# Reshaping a minibinder for PTS cellobiose-specific enzyme IIA

Our target is PTS cellobiose-specific enzyme IIA: MTVLEEMQGAAFQIIAHAGEARSHYVEAIRLARADDFEAAQQLIEKGEEAFRSIHDLHLSLIQKEAAGEQLPFSLLLIHAEDQMLTTETIHLLAIEMIEMCKKMNTLSK

We start from this minibinder: GSLFDLFAAYLEGEVAHASRRLAMLDDLIATTDDPEYRREVEAFRASLLETFFAQLAEDRDAFFGDDSSSSSSSQ

Predicted complex (target, then binder):
């Protein structure tokens, strides 16, 4: 298996795990808007679980580059890294939305 | 501070990141001598934009909701 094939395999795994985490975070946002904070928090935790394996995959690629391996340029890996970043960002958004919706709920009562 | 302000800050960051990626891809398209690679980068660029707007629309709908219902025809 070539270095390019290994990178592409890791990138596919990153994209899949990021997509799973993102789906959980987006649904958590919807649940927070509906004031179902317990369900929203459960989805945050599921998203965090799905996202954890991405860090190990990405770290292994960084370590190969740091060890002097010249990783081939790959558009798929760039996409995977972008999906990691956008998923982490919506993770933070979902957490903040839960907190804001909790505050709004208390004030309306 | 409001839900609107929170989403606006999120959107600003996402637009900035997407803009930097598009600039890199445009540079690759302009500088490559390989027409097959150029077509590959152009297709990737189109897919990136499509994904960005689809995800943004989903995020906006989740964050603010639609009064007509959630017509989620996407995956």
């Amino acid at each position: 298996m070539t270095v390019l094939e290994e990178m592409q395999g890791a990138a596919f795994q990153i994209i899949a795990h990021a997509g799973e985490a993102r789906s959980h975070y987006v649904e958590a946002i919807r649940l927070a808007r509906a004031d179902d904070f317990e369900a929203a928090q459960q989805l945050i935790e599921k998203g965090e679980e799905a996202f954890r394996s991405i860090h190990d995959l990405h770290l292994s690629l960084i370590q190969k580059e740091a060890a002097g391996e010249q990783l081939p340029f790959s558009l798929l890996l760039i996409h995977a890294e972008d999906q990691m970043l956008t998923t982490e960002t919506i993770h933070l958004l979902a957490i903040e939305m839960i907190e804001m919706c909790k505050k709004m709920n208390t004030l309306s009562k | 501070g409001s839900l609107f302000d929170l989403f606006a800050a999120y959107l600003e960051g996402e637009v900035a990141h997407a803009s930097r990626r598009l600039a890199m891809l445009d540079d690759l398209i302009a500088t490559t001598d390989d027409p097959e690679y150029r077509r590959e980068v152009e297709a990737f660029r189109a897919s990136l934009l499509e994904t960005f707007f689809a995800q943004l629309a989903e995020d906006r709908d989740a964050f603010f909701g639609d009064d007509s219902s959630s017509s989620s025809s996407s995956q």

Every structure and binding outcome we discuss is a computer prediction, and none has been measured.

## 1. S47F

Consider S47F, in the binder's second helix. Relative to the starting design, predicted affinity drops sharply. The serine has no stable contact with the target, and with phenylalanine the binder cannot be placed reliably. Perhaps there is no room for a ring, but the contacts don't tell us. We keep the starting design.

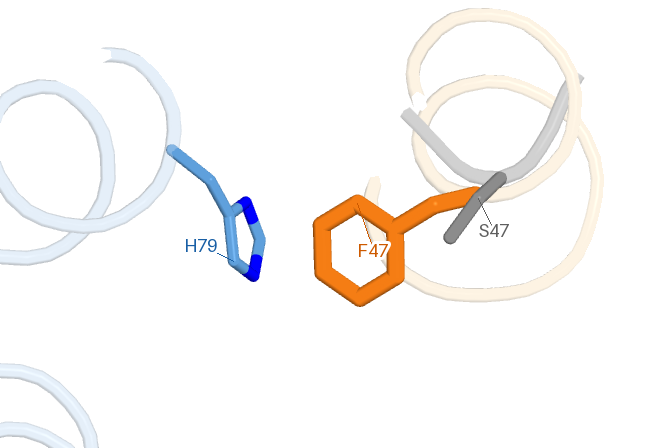
S47F is overlaid on the earlier pose near target H79, with the old side chain in gray, the new in orange and the target in blue. Only one of the repeated predictions is pictured each time, with dashes for its possible hydrogen bonds; the description keeps to bonds found in a majority of the models.

## 2. L6V and A62D

In this binder, L6V with A62D greatly reduces predicted binding. L6, in the first helix, normally rests against target L93, E96 and M100, while A62, in the second, meets target I29 and R30. The variant has no convincing binding arrangement. Valine may be too short, or aspartate too polar for its surroundings; we can't separate the two, and keep neither.

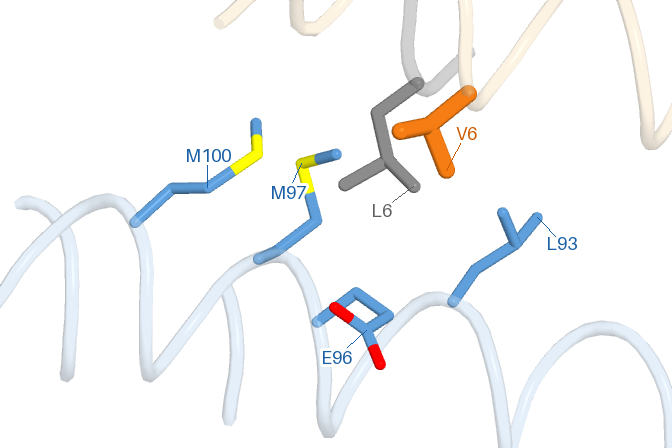
L6V appears with target L93, E96, M97 and M100.

## 3. H17R and E36D

Next comes H17R with E36D, and the predicted verdict is an improved binder. In the first helix, histidine's hydrogen bond to target D82 becomes a salt bridge from arginine, which also lies against target L85. Binder E14 gains a hydrogen bond to target T86. Position 36 makes no lasting contact either way, so the charge pairing is the likelier cause, though it isn't isolated. Both mutations enter the running best.

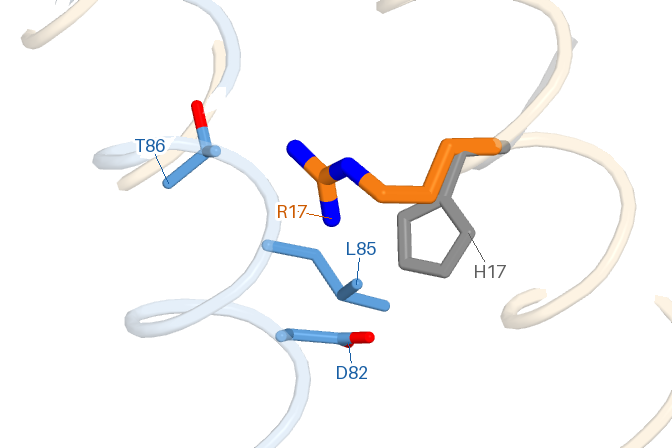
H17R is shown with target D82, L85 and T86.

## 4. L6F

Now take L6F alone. Compared with the running best, modelled affinity is much lower. Leucine fits against target L93, E96 and M100, whereas phenylalanine leaves us without a trustworthy complex. Both are hydrophobic, which suggests that shape matters here too. Leucine stays.

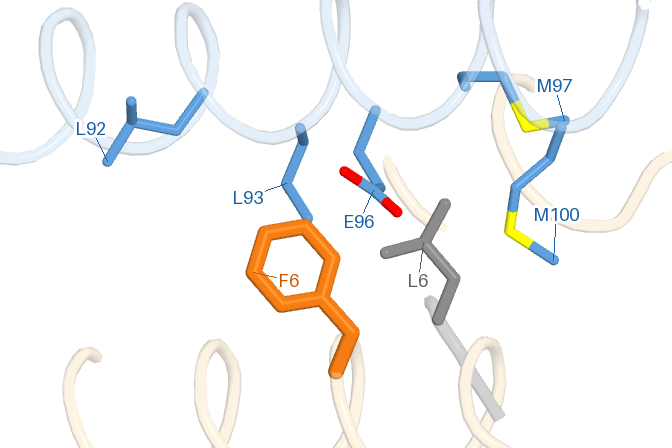
L6F is drawn with target L92, L93, E96, M97 and M100.

## 5. L6Q and F64I

Together, L6Q and F64I cut predicted binding severely. Glutamine only grazes target L93, giving up most of leucine's packing. In the second helix, residue 64 goes from brushing target R33 to making a backbone hydrogen bond with it. A polar amide plausibly suits leucine's greasy patch poorly, although either mutation could contribute. We discard the pair.

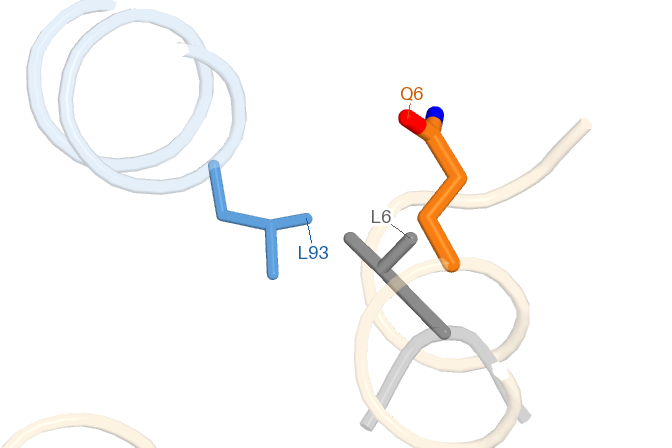
L6Q appears near target L93, with the old binder overlaid on the new pose.

## 6. E14Q

For E14Q, in the first helix, the computed verdict is an impaired binder. Glutamate touches and hydrogen-bonds to target T86; glutamine leans on target T89 instead. The salt bridge from binder R17 to target D82 also disappears, so the negative charge may help position that nearby arginine. We retain E14.

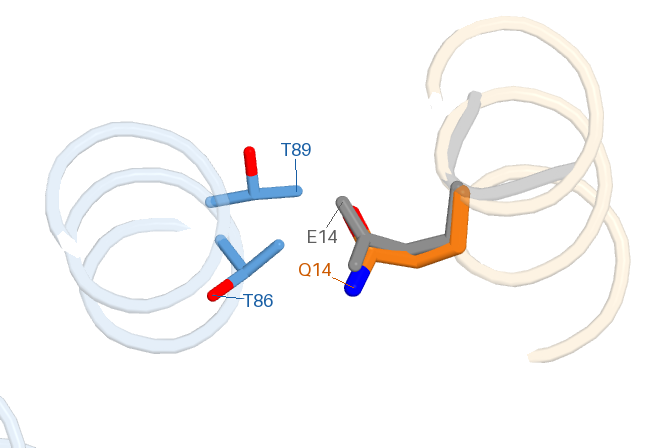
E14Q is shown with target T86 and T89.

## 7. F44V

Consider F44V, in the second helix. Predicted affinity falls far below the running best. Phenylalanine spans target L75, I78 and H79, while valine reaches only L75. Farther along, binder Q55 and A62 lose their backbone hydrogen bonds to the target. The broad ring seems to seat this helix, and we keep it.

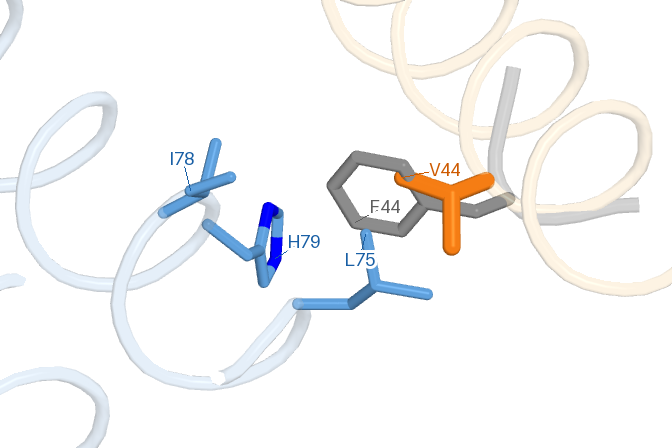
F44V is drawn with target L75, I78 and H79.

## 8. Y10I and F64L

Here, Y10I with F64L is expected to weaken binding greatly. Y10, in the first helix, covers target T89, I90 and L93, whereas F64 hardly reaches target R33. The variant yields no dependable structure of the complex. Losing the aromatic surface at position 10 is a reasonable suspect, but an unproven one. Neither mutation stays.

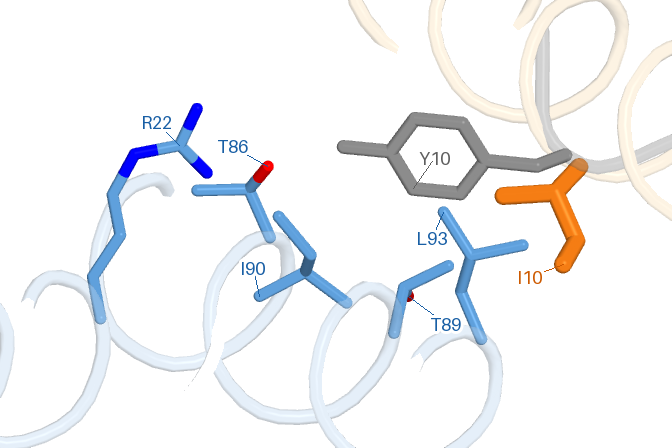
Y10I is overlaid on the earlier pose, with target R22, T86, T89, I90 and L93.

## 9. L28N and V41A

We turn to L28N with V41A, and the prediction is a much poorer binder. Leucine, in the first helix, touches target F73; asparagine loses that contact. Position 41, in the second, skims target L75 with either side chain. A short polar residue is probably a poor partner for the aromatic ring, though V41A may share the blame. The running best stands.

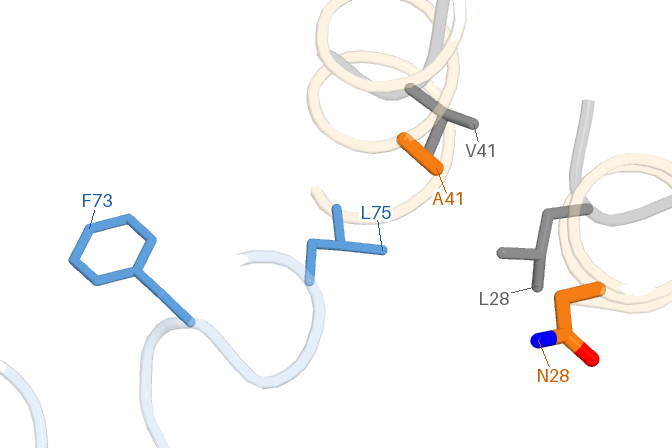
L28N and V41A appear with target F73 and L75.

## 10. G13I

Take G13I, in the first helix. Relative to the running best, predicted affinity rises. Glycine offers the target no steady contact, while isoleucine reaches target T89. Threonine has a methyl group as well as a hydroxyl, so added nonpolar packing is a natural explanation. We carry G13I forward.

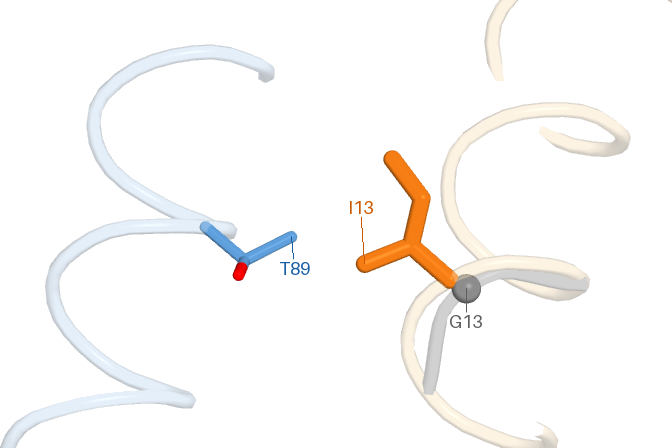
G13I is shown beside target T89.

## 11. L28R

In this binder, L28R leaves predicted binding about the same. Like leucine, arginine lies against target F73, and binder Y37 picks up that ring too. Recall that asparagine lost the contact: reach may matter more here than being strictly hydrophobic. With no clear gain, we stay with leucine.

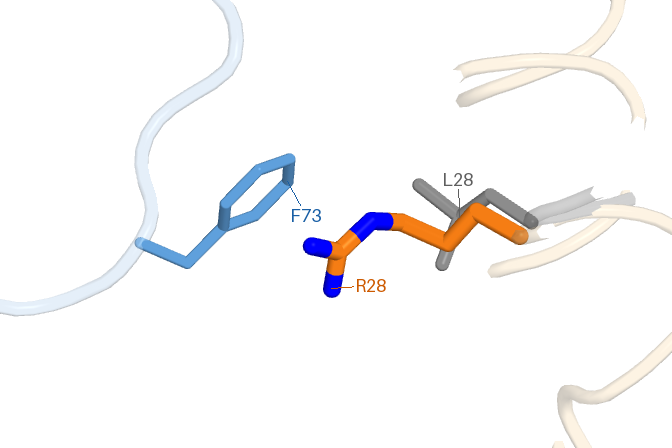
L28R is drawn beside target F73.

## 12. I13G and R17H

Next, I13G and R17H restore two starting residues. The modelled verdict is a strongly impaired binder. Glycine gives up target T89. Histidine still touches target L85, but offers target D82 a hydrogen bond in place of the salt bridge, and binder E14 loses its hydrogen bond to target T86. This agrees with the earlier gains, so I13 and R17 remain.

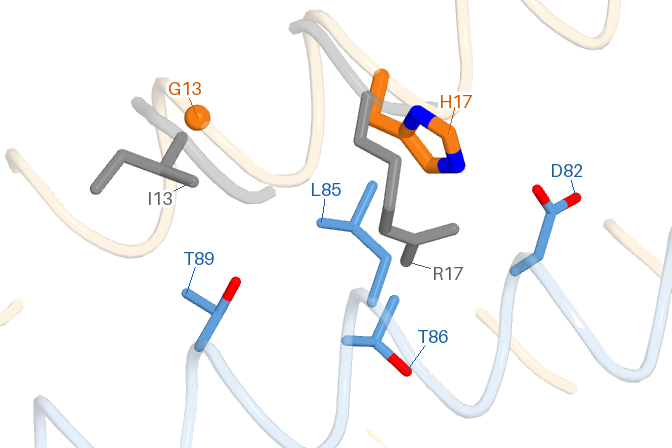
R17H and I13G appear with target D82, L85, T86 and T89.

## 13. R17F and L25I

Consider R17F with L25I, both in the first helix. Computed affinity is far lower than for the running best, and the binder's placement becomes uncertain. Phenylalanine cannot replace arginine's salt bridge to target D82, while L25 had only glancing contact with target L75. We suspect the lost charge, without excluding L25I, and drop both.

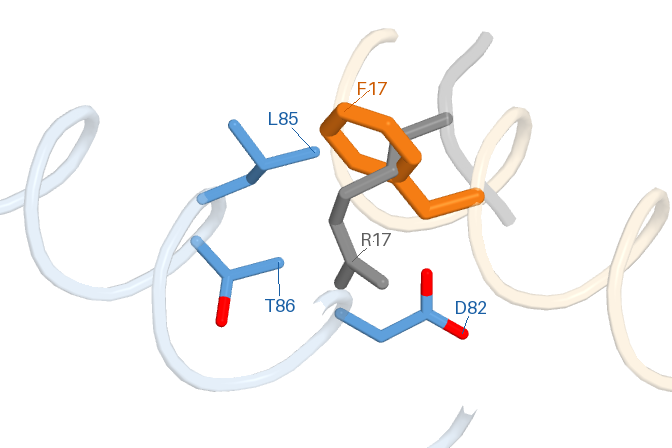
R17F is shown with target D82, L85 and T86.

## 14. F63M and S73L

Combining F63M with S73L sharply reduces predicted binding. F63, in the second helix, sits against target I29, L93 and M97. Methionine keeps the first two and adds target V26 and I90, but misses M97. Elsewhere, binder L6 loses target L93, and binder R17 loses its salt bridge. The binder's loop position 73 makes no stable contact either way, so losing the ring may be what shifts the interface. We keep neither mutation.

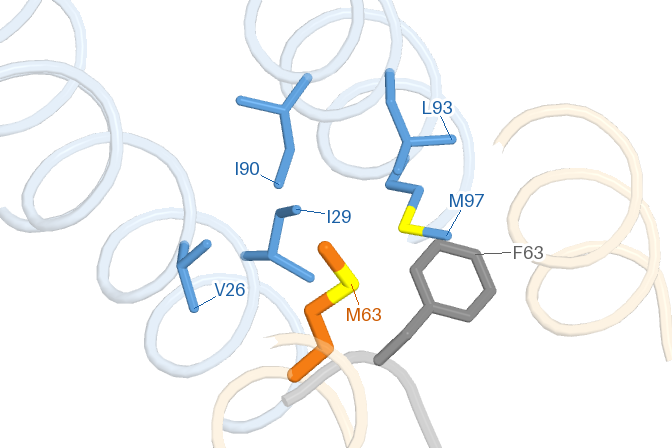
F63M is drawn with target V26, I29, I90, L93 and M97.

## 15. L48F and D59V

For L48F with D59V, both in the second helix, the predicted verdict is a better binder. Phenylalanine settles against target D82, which leucine scarcely reached. Valine keeps aspartate's contact with target I90 but surrenders the salt bridge to target R22. Better packing may outweigh that loss, although we can't credit either mutation alone. Both join the running best.

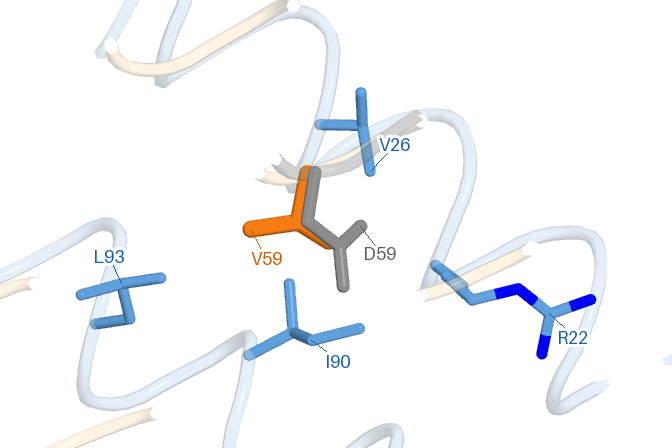
D59V appears with target R22, V26, I90 and L93.

## 16. Y10F and L22A

Now take Y10F with L22A, both in the first helix. Predicted affinity is essentially unchanged. Phenylalanine preserves tyrosine's contacts with target T89 and L93 and adds I90, suggesting that the hydroxyl is dispensable. Binder position 22 has no persistent contact before or after. We leave the running best as it is.

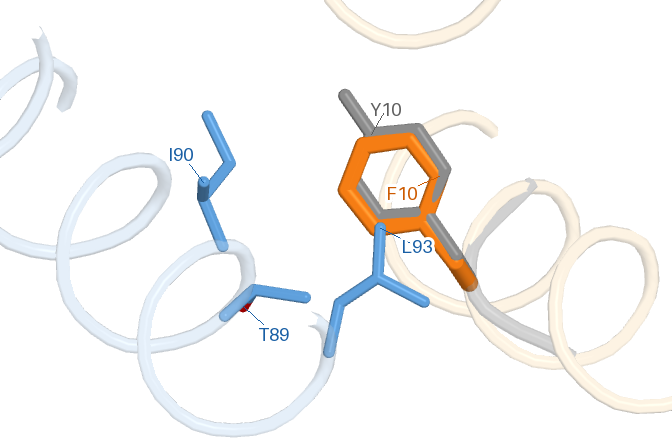
Y10F is shown with target T89, I90 and L93.

## What this target wants

Our best design is variant 15, which carries G13I, H17R, E36D, L48F and D59V. It is predicted to bind far better than the start, with a confidently modelled interface.

Here is its sequence: GSLFDLFAAYLEIEVARASRRLAMLDDLIATTDDPDYRREVEAFRASFLETFFAQLAEVRDAFFGDDSSSSSSSQ

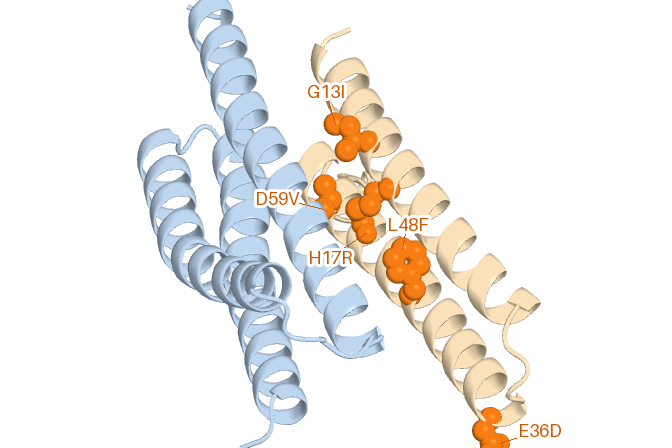
The final complex shows the target in pale blue and the binder in pale orange, with side chains changed from the start as orange spheres.

So what should we take away? The predictions favor two helices presenting well-fitted hydrophobic side chains. On the first, that means leucine at 6 against target L93 and M100, probably an aromatic ring at 10, and isoleucine at 13 against target T89. Position 28 accepts leucine or arginine, both of which reach target F73. On the second, they favor phenylalanine at 44 across target L75, I78 and H79, probably another at 63, and F48 with V59 as a pair.

Among polar contacts, the predictions favor arginine at 17, which joins binder R21 in pairing with target D82, and glutamate at 14 facing target T86. The salt bridge from binder position 59 appears expendable.

They argue against a bulky ring at 6 or 47, shrinking 44, and neutralizing 14. With less certainty, because those mutations came in pairs, they also discourage short or polar replacements at 6, asparagine at 28, aspartate at 62, and removing the positive charge at 17.